# A Nanobody Against a DinB-like Protein, One Mutant at a Time

The target is a DinB-like domain-containing protein from Deinococcus.

Target sequence (possibly one domain of the full protein): MNSVTRPQSGDYPPFYARYVNLAPEDDVVGAMLAQAPITRAAILSFAERPDFRYAPDKWSVKGVMGHMADTERVFGFRALWFARADPSPLPGFEQDGWMAASDFEAQPLEALLAGFEAARTSNLHLLRQLAPEAWERRGQASGHDFTVRAYAHLLLGHERAHLQILAERYT

Starting nanobody, with residues numbered sequentially along the chain: QVQLVESGGGLVQPGGSLRLSCAASRSNIRDRLSGWYRQAPGKERESVASHLPGGTIEYADSVKGRFTISRDNAKNTVYLQMNSLKPEDTAVYYCTTMAPGGVEPSWGQGTQVTVSS

Modelled complex:
């Protein structure tokens, strides 16, 4: 009998299906490792215009990168929390408020990218340590139920979704 | 940040209809995902209807054929038309949205729907 290797229906809210679909790999940890140089190259292609916004009310490239780093930390913490079977529900975060409270614009783009890479490395170490049963544990964040496996795929899918937005809109 | 205000809830007899409205402000819903959730007493919040990326619409099995999600971008409003209401549809109904590329939905305060004879 083959074990489950991808998030199933009910393991994440419907709003997150796009992110899960952007991370279709059975080996999500291996996929995250393979993604790292791709993300680095994509972000550094903006080195000459890191403050660019495609519309006045949209985040700069630095803002997007900072948000990706913040999300890596939050999603990694949620994965840890659920993997440890803590029954307490976790709060959501207000990403626009976090952006407004941030100092991302004062940072070099490469420094923001390095922050994301450090958070990703920490999350990879966590995920590699998990016993098989930990991947199926569930918890509540922002009023929704998720499995640990769903969050592992959300880490990768959210990263890829923002790279798509950068490629498509930040022209 | 977007603010969401639900309206249109109330008391209705089985078999009746209600139309819930969710007025959005401080952001346009045009580019956002939109949905309705409900929470009955003693139960977890559950998805009812979702307007997903690519124009896909999903409904919970328990409401398919009876409920319709829609939106009016000019009025910046999301709707839930609820027909053939049943007592098990009794719940607080919440409007929710999420930006493309976002990771946290915004929620309204909720509106009570009570289906009772």
């Amino acid at each position: 009998m083959n074990s489950v290797t991808r998030p199933q229906s009910g393991d994440y809210p419907p709003f997150y299906a796009r992110y899960v679909n952007l991370a279709p790999e059975d080996d999500v940890v291996g996929a995250m490792l393979a993604q790292a140089p791709i993300t680095r190259a994509a972000i550094l292609s903006f080195a000459e215009r890191p403050d660019f916004r495609y519309a006045p009310d949209k985040w700069s490239v630095k803002g997007v990168m900072g948000h990706m780093a913040d999300t890596e930390r939050v999603f990694g913490f949620r994965a840890l929390w659920f993997a440890r079977a803590d029954p307490s529900p976790l709060p959501g975060f207000e990403q626009d408020g976090w952006m407004a409270a941030s100092d991302f614009e004062a940072q070099p783009l490469e420094a923001l990218l390095a922050g994301f890479e450090a958070a990703r490395t920490s999350n990879l170490h966590l995920l590699r340590q998990l016993a098989p049963e930990a991947w199926e544990r569930r918890g509540q964040a922002s009023g929704h139920d998720f499995t640990v496996r769903a969050y592992a795929h959300l880490l990768l899918g959210h990263e890829r979704a923002h790279l798509q937005i950068l490629a498509e809109r930040y022209t | 940040q977007v603010q969401l205000v639900e309206s249109g809830g109330g008391l209705v007899q089985p078999g009746g209809s209600l139309r819930l409205s969710c007025a959005a402000s401080r952001s346009n819903i045009r580019d956002r995902l939109s949905g309705w959730y409900r929470q009955a007493p003693g139960k977890e919040r559950e998805s009812v209807a979702s307007h997903l990326p690519g124009g896909t619409i999903e409904y919970a099995d328990s409401v398919k054929g009876r409920f319709t999600i829609s939106r009016d971008n000019a009025k910046n409003t999301v709707y839930l038309q609820m027909n053939s209401l049943k007592p098990e549809d009794t719940a607080v109904y919440y409007c929710t949205t999420m930006a493309p590329g976002g990771v946290e939905p915004s929620w309204g305060q909720g509106t009570q729907v009570t289906v009772s004879s």

Everything said here about structure and binding is computed by a structural model, plausible but not verified by experiment.

## Glu104→Ser

We start in CDR3, the third binding loop, with a single substitution: Glu104→Ser. In the starting nanobody, Glu104 has a lot to do. It forms a salt bridge with the target's Arg78, lies against Gly92 and Phe93, and hydrogen-bonds to Ser142 and to the backbone of Phe93.

For this mutant, computed binding goes down, and by a large margin. The starting nanobody stays as the working design. The model no longer settles on a reliable placement for the mutant, so there are no new contacts to read. A likely reason is charge: serine is small and neutral, and cannot replace glutamate's salt bridge with Arg78.

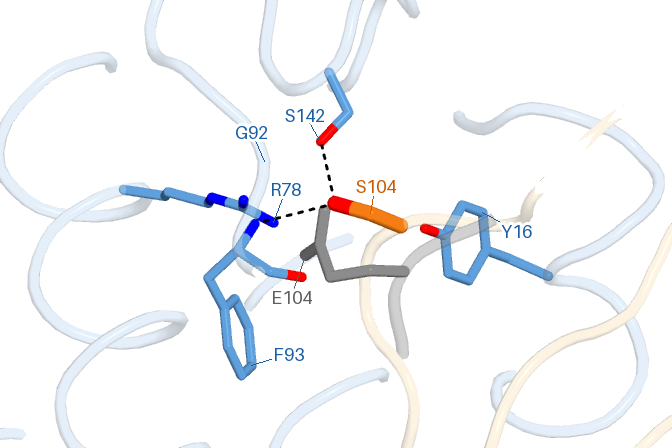
Glu104→Ser in close-up, with the old side chain in gray, the new one in orange and the target's Tyr16, Arg78, Gly92, Phe93 and Ser142 in blue. Only one of the repeated predictions is pictured each time, with dashes for its possible hydrogen bonds; the text counts only contacts that most of the models share.

## Thr96→Trp and Glu104→Ile

The next mutant carries two CDR3 substitutions, Thr96→Trp and Glu104→Ile. In the working design Thr96 rests against the target's Phe15, while Glu104 holds the same set of contacts as before, centered on Arg78.

The pair is predicted to impair binding severely, and the working design does not change. Again the model finds no dependable pose, so neither new side chain can be given a contact. Isoleucine is greasy and uncharged, so losing the charge pairing with Arg78 probably contributes. How much the bulky tryptophan adds is unknown, because the two changes arrive together.

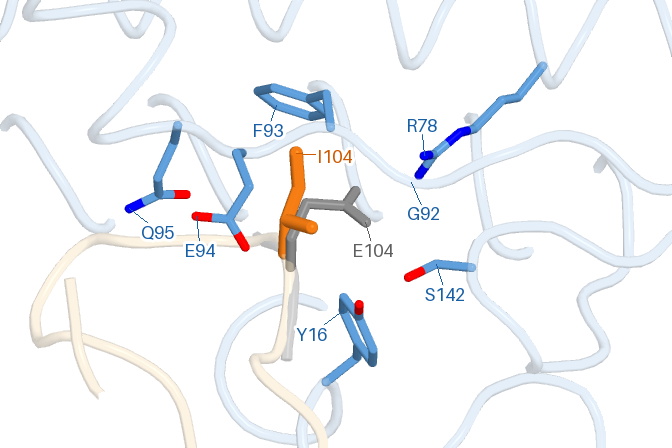
Glu104→Ile laid onto the earlier design's pose, with the target's Tyr16, Arg78, Gly92, Phe93, Glu94, Gln95 and Ser142.

## Pro100→Arg

Staying in CDR3, we take Pro100→Arg. Pro100 makes no lasting contact with the target, so the substitution puts a long, positively charged side chain where there was a compact, neutral one.

Computed binding goes up, a plain improvement, and Arg100 is carried forward into the working design. Yet the new arginine has no lasting target contact either. Several contacts elsewhere even disappear: Ser47 with Pro14, Leu52 with Phe15, and the backbone hydrogen bond from Gly101 to His162. The contacts do not explain this gain.

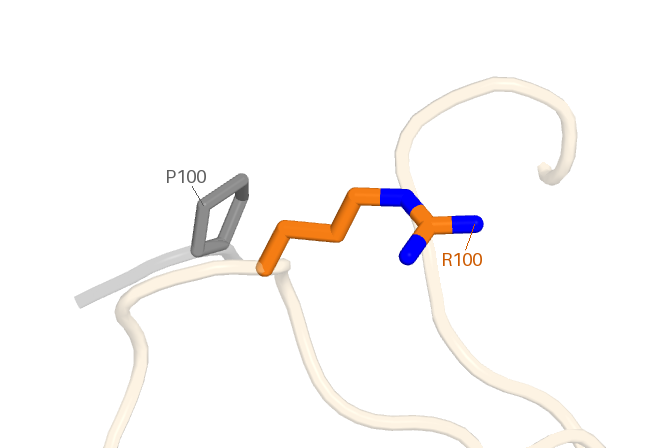
Pro100→Arg in close-up, with no target residue close enough to be drawn.

## Leu33→Met, Thr56→Arg and Ala99→Lys

This mutant has one substitution in each binding loop: Leu33→Met in CDR1, Thr56→Arg in CDR2 and Ala99→Lys in CDR3. Leu33 sits against the target's Phe15. Thr56 and Ala99 have no lasting contact with the target.

The combination is predicted to improve binding, again plainly, and all three substitutions join the working design. Met33 keeps the contact with Phe15, one greasy side chain standing in for another. Arg56 still touches nothing steadily. Lys99 gains a salt bridge with the target's Asp96, and Leu52 regains Phe15, while Pro53 loses its contact with Arg18. The new pairing of opposite charges at Lys99 is a reasonable candidate for the gain, but no mutant tests it alone.

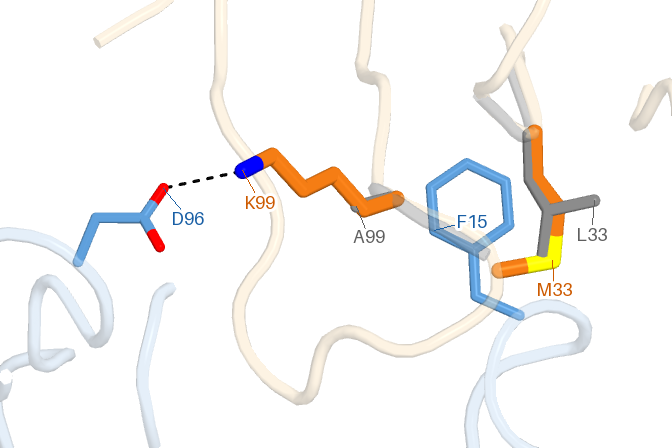
Leu33→Met and Ala99→Lys in close-up, with the target's Phe15 and Asp96.

## Glu104→Ser, on the updated design

Now Glu104→Ser returns, this time on a nanobody that already carries Met33, Arg56, Lys99 and Arg100. Glu104 still bridges to Arg78, lies against Gly92 and Phe93, and hydrogen-bonds to Ser142.

The mutant falls far behind the working design in predicted binding, so Glu104 stays. Once more the model offers no trustworthy pose. The loss of negative charge opposite Arg78 remains the simplest inference, and the extra positive charges at 99 and 100 do not make up for it here.

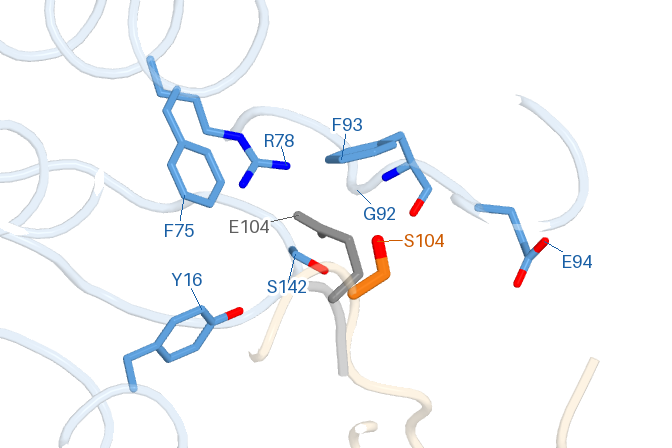
Glu104→Ser laid onto the earlier design's pose, with the target's Tyr16, Phe75, Arg78, Gly92, Phe93, Glu94 and Ser142.

## Ser34→Met and Met98→Phe

Two substitutions come together here, Ser34→Met in CDR1 and Met98→Phe in CDR3. Ser34 only grazes the target's Phe15. Met98 makes fuller contact, lying against both Phe15 and Tyr16.

Predicted binding drops sharply, and neither substitution is kept. The model cannot place this mutant with confidence, so the fate of the individual contacts is unclear. Extra bulk near Phe15, particularly at position 34, may be hard to accommodate, but the pair does not tell us which change does the damage.

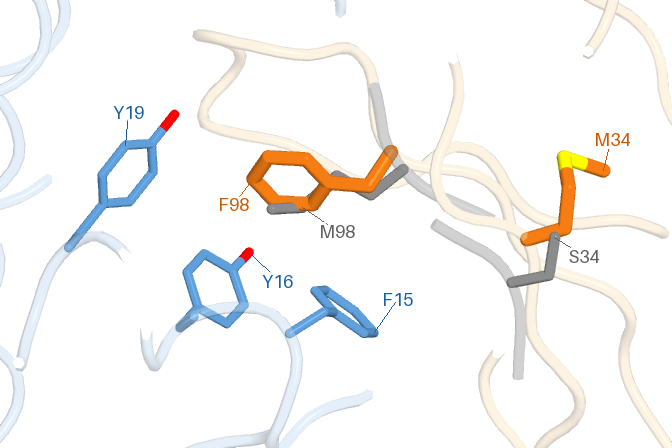
Met98→Phe and Ser34→Met in close-up, with the target's Phe15, Tyr16 and Tyr19.

## Ser34→Thr and Gly101→Asp

The same CDR1 position comes up again, now as Ser34→Thr, alongside Gly101→Asp in CDR3. Ser34 has its light touch on Phe15. Gly101 uses its backbone, not a side chain, to hydrogen-bond to the target's Tyr19.

This mutant is predicted to improve binding by a plain step, and the working design now includes Thr34 and Asp101. Thr34 still only grazes Phe15, and the backbone of Asp101 keeps the hydrogen bond to Tyr19. Elsewhere, Val103 loses contact with Tyr19, and Pro105 with Phe15. Nothing in these contacts accounts for the improvement, and the two substitutions cannot be credited separately.

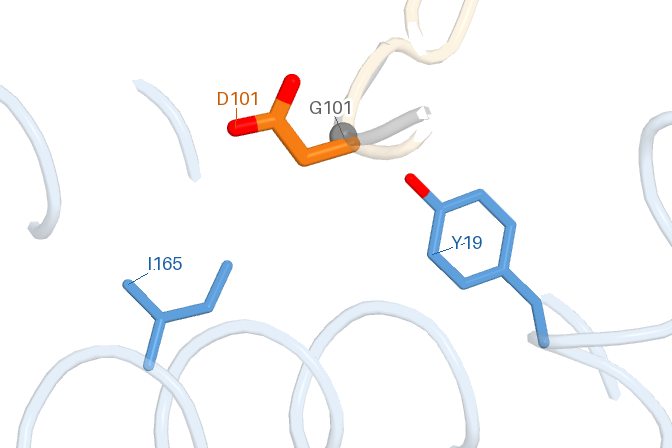
Gly101→Asp in close-up, with the target's Tyr19 and Ile165.

## Ser50→Gly

We move to CDR2 for Ser50→Gly. Ser50 sits at the edge of the contact area, lightly touching the target's Pro14 and Phe15.

Computed binding goes down, though this is not one of the large drops, and Ser50 remains in the working design. Gly50 has no lasting contact with the target. Glycine has no side chain to offer, so the loss of even those light touches may be enough to matter.

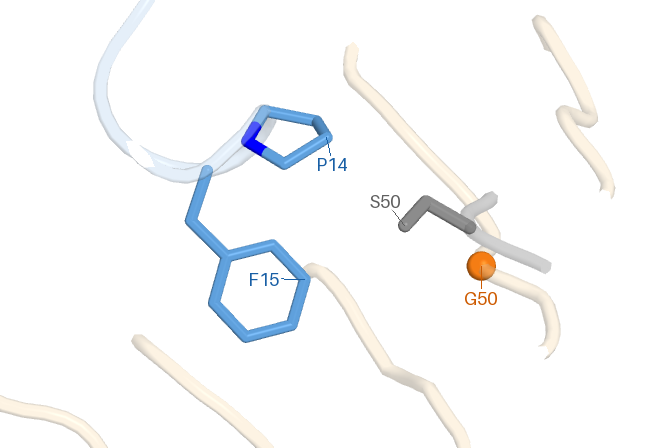
Ser50→Gly in close-up, with the target's Pro14 and Phe15.

## Leu52→Asp

Also in CDR2, the next substitution is Leu52→Asp. Leu52 lies against the target's Pro14 and Phe15, a greasy side chain on a greasy patch.

The substitution is predicted to impair binding badly, and the working design keeps its leucine. Asp52 holds neither Pro14 nor Phe15. Two contacts do appear elsewhere, a backbone hydrogen bond from Arg100 to the target's Arg18 and contact between Pro105 and Phe15, but they do not rescue the prediction. A charged side chain is probably a poor match for this nonpolar surface.

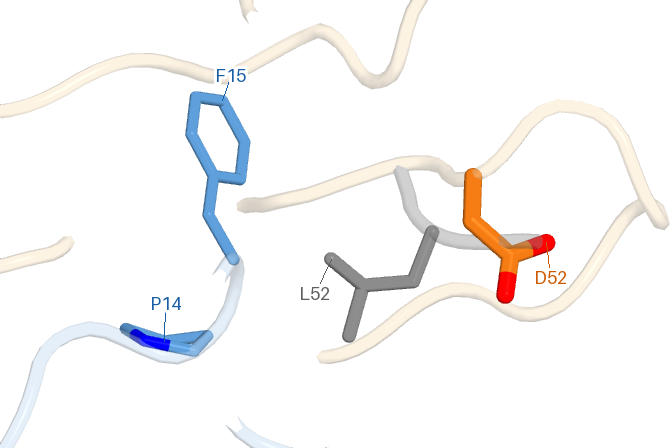
Leu52→Asp in close-up, with the target's Pro14 and Phe15.

## Glu58→Val and Glu104→Ser

Glu104→Ser appears again, now with Glu58→Val in CDR2. Glu58 brushes the target's Pro14. Glu104 has its full set of contacts: the salt bridge with Arg78, contact with Gly92 and Phe93, and hydrogen bonds to Ser142 and the backbone of Phe93.

Predicted binding holds level with the working design, which stays as it is. Val58 has no lasting contact. Ser104 keeps only the hydrogen bond to the backbone of Phe93, and the salt bridge is gone. The other contacts may now hold the complex well enough to cover that loss. The working design has gained Thr34 and Asp101 since serine was last tried at 104, but whether they are responsible is not shown.

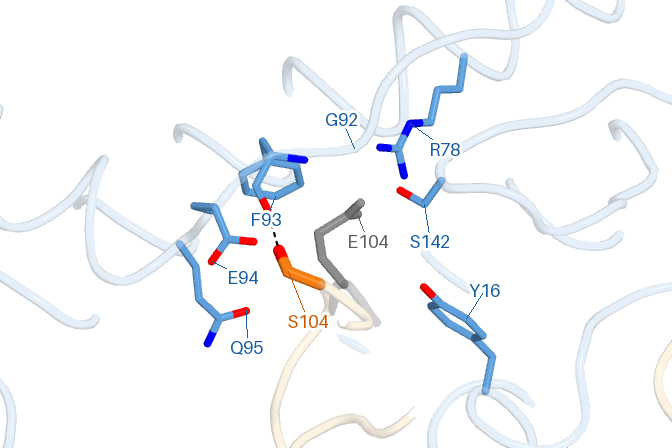
Glu104→Ser in close-up, with the target's Tyr16, Arg78, Gly92, Phe93, Glu94, Gln95 and Ser142.

## Glu58→Val

Here Glu58→Val stands alone. The glutamate it replaces has only its faint contact with the target's Pro14.

There is essentially no change in computed binding, and Glu58 is retained. Val58 makes no lasting contact. With so little at stake in the original contact, a neutral result is unsurprising. It also suggests that valine was not hiding a large penalty from Ser104 in the previous mutant.

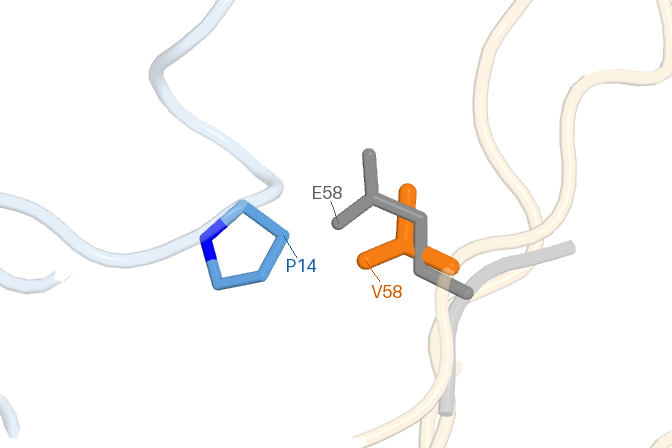
Glu58→Val in close-up, with the target's Pro14.

## Arg30→Lys, Arg32→His and Glu104→Ser

Three substitutions are combined: Arg30→Lys and Arg32→His in CDR1, with Glu104→Ser in CDR3. Neither arginine has a lasting target contact, whereas Glu104 has its salt bridge with Arg78 and the surrounding contacts.

The mutant and the working design come out about equal in predicted binding, so none of the three is adopted. Lys30 and His32 remain without steady contacts. Ser104 again keeps just the hydrogen bond to the backbone of Phe93, while Pro105 picks up contact with Phe15. That added contact may offset some of what Ser104 gives up, though the combination cannot prove it.

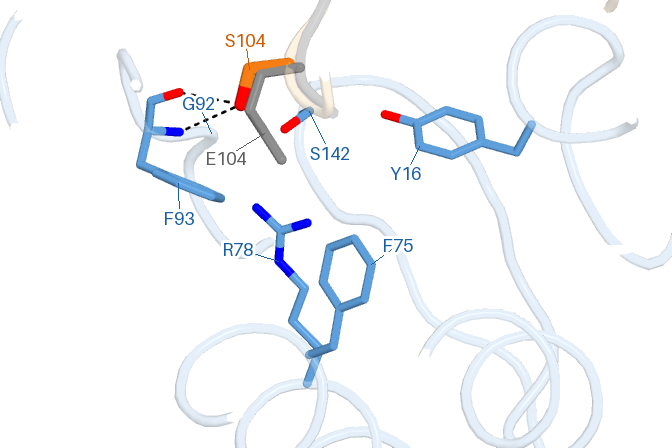
Glu104→Ser in close-up, with the target's Tyr16, Phe75, Arg78, Gly92, Phe93 and Ser142.

## Arg32→His

Arg32→His is now taken by itself. Arg32, in CDR1, has no lasting contact with the target.

Computed binding stays put, and so does the working design. His32 makes no steady contact either. A position that does not engage the target before or after the change would be expected to matter little.

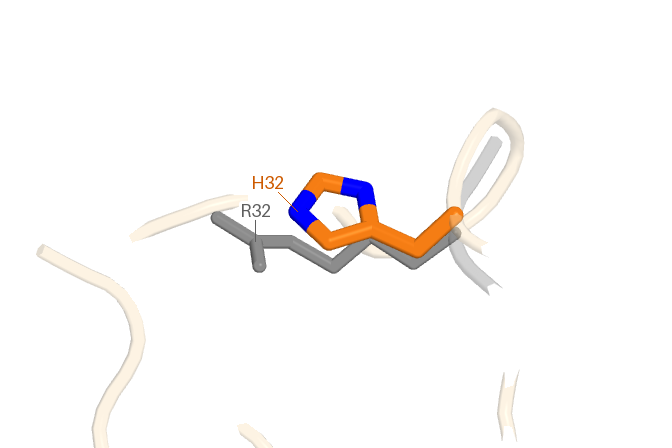
Arg32→His in close-up, with no target residue close enough to be drawn.

## Thr34→Tyr and Met98→Leu

Positions 34 and 98 change together once more, as Thr34→Tyr and Met98→Leu. Thr34 grazes the target's Phe15, and Met98 lies against Phe15 and Tyr16.

A large fall in predicted binding follows, and the working design keeps Thr34 and Met98. Tyr34 still only grazes Phe15. Leu98 holds on to Phe15 but loses Tyr16, and Pro105 gains contact with Phe15. Leucine's shorter side chain may cost the contact with Tyr16, and tyrosine's bulk may also hurt; the two effects cannot be separated.

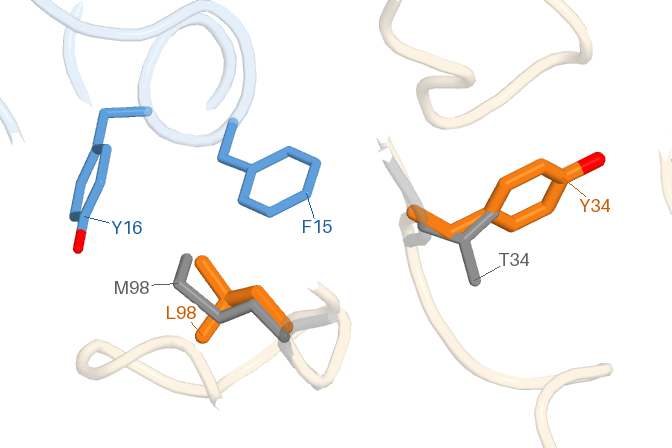
Met98→Leu and Thr34→Tyr in close-up, with the target's Phe15 and Tyr16.

## Asp101→Ala

Back in CDR3, the substitution is Asp101→Ala. Asp101 hydrogen-bonds through its backbone to the target's Tyr19.

Computed binding goes down steeply, and Asp101 stays. The model has no reliable pose for the mutant. Alanine also has a backbone, and glycine made this same hydrogen bond earlier, so the known contacts do not explain why alanine fares so poorly.

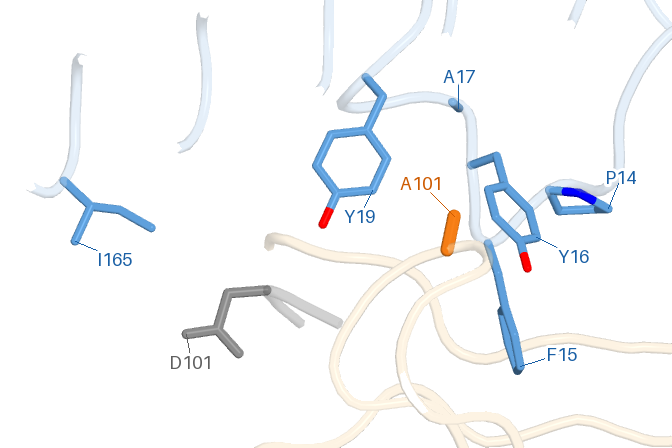
Asp101→Ala laid onto the earlier design's pose, with the target's Pro14, Phe15, Tyr16, Ala17, Tyr19 and Ile165.

## Leu52→Lys and Arg100→Lys

This mutant pairs Leu52→Lys in CDR2 with Arg100→Lys in CDR3. Leu52 covers the target's Pro14 and Phe15. Arg100 sits near the target's Arg18, a neighbor of the same charge.

Binding is predicted to be far weaker, and neither lysine enters the working design. Lys52 retains only a faint touch on Pro14 and loses Phe15. Lys100 lightly meets Arg18 and Tyr19, while Val103 gains His67 and Pro105 gains Phe15. Putting charge on the greasy patch is the likelier problem, since Leu52→Asp also failed in the model, but the share due to Lys100 is unknown.

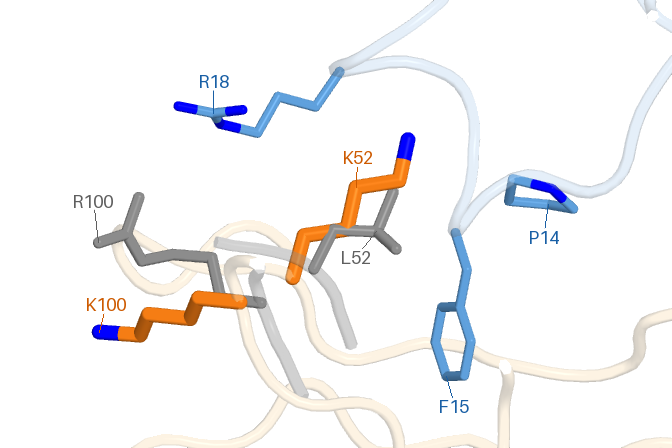
Leu52→Lys and Arg100→Lys in close-up, with the target's Pro14, Phe15 and Arg18.

## The best design and what this target wants

The best design is the mutant that brought in Thr34 and Asp101. It also carries Met33, Arg56, Lys99 and Arg100, and its predicted binding is far better than that of the starting nanobody.

Best design: QVQLVESGGGLVQPGGSLRLSCAASRSNIRDRMTGWYRQAPGKERESVASHLPGGRIEYADSVKGRFTISRDNAKNTVYLQMNSLKPEDTAVYYCTTMKRDGVEPSWGQGTQVTVSS

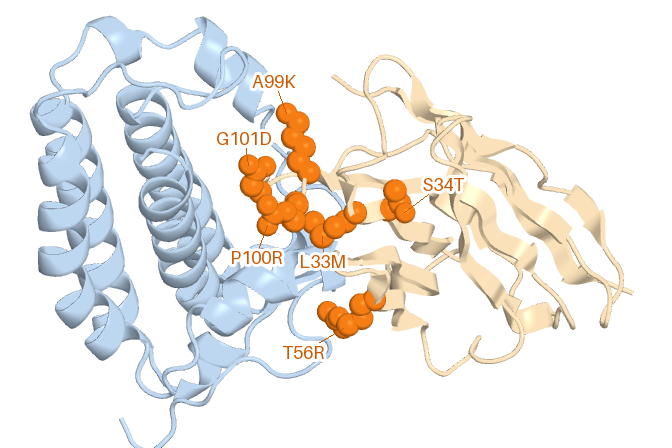
The whole complex, with the target in pale blue, the binder in pale orange and the side chains that differ from the start as orange spheres.

The predictions favor a greasy surface against the target's Pro14 and Phe15. Position 52 is the clearest case: leucine serves well there, and both aspartate and lysine come with large predicted losses. Position 33 accepts leucine or methionine. Methionine at 98 reaches Phe15 and Tyr16, and neither phenylalanine nor leucine matched it, though position 34 changed each time. At 34 itself, small serine or threonine looks safer than methionine or tyrosine, with the same caveat. At 50, serine is favored over glycine.

Charge matters at the other side of the site. Lysine at 99 can pair with the target's Asp96, and glutamate at 104 with Arg78. Glutamate remains the sensible choice at 104, but its importance depends on context: serine was costly in the two earlier designs and roughly neutral in the later one, where it always came with other changes.

In CDR3, the backbones of residues 101, 102 and 103 hydrogen-bond to the target, reaching Tyr19, Tyr16 and Gln95. Aspartate is favored at 101 and alanine is best avoided, for reasons the contacts leave open. Arginine at 100 is favored over proline, also without a clear contact to explain it.

Positions 32 and 58 appear tolerant, so they are poor places to look for large gains. Above all, the predictions advise against placing charge on the Pro14 and Phe15 patch.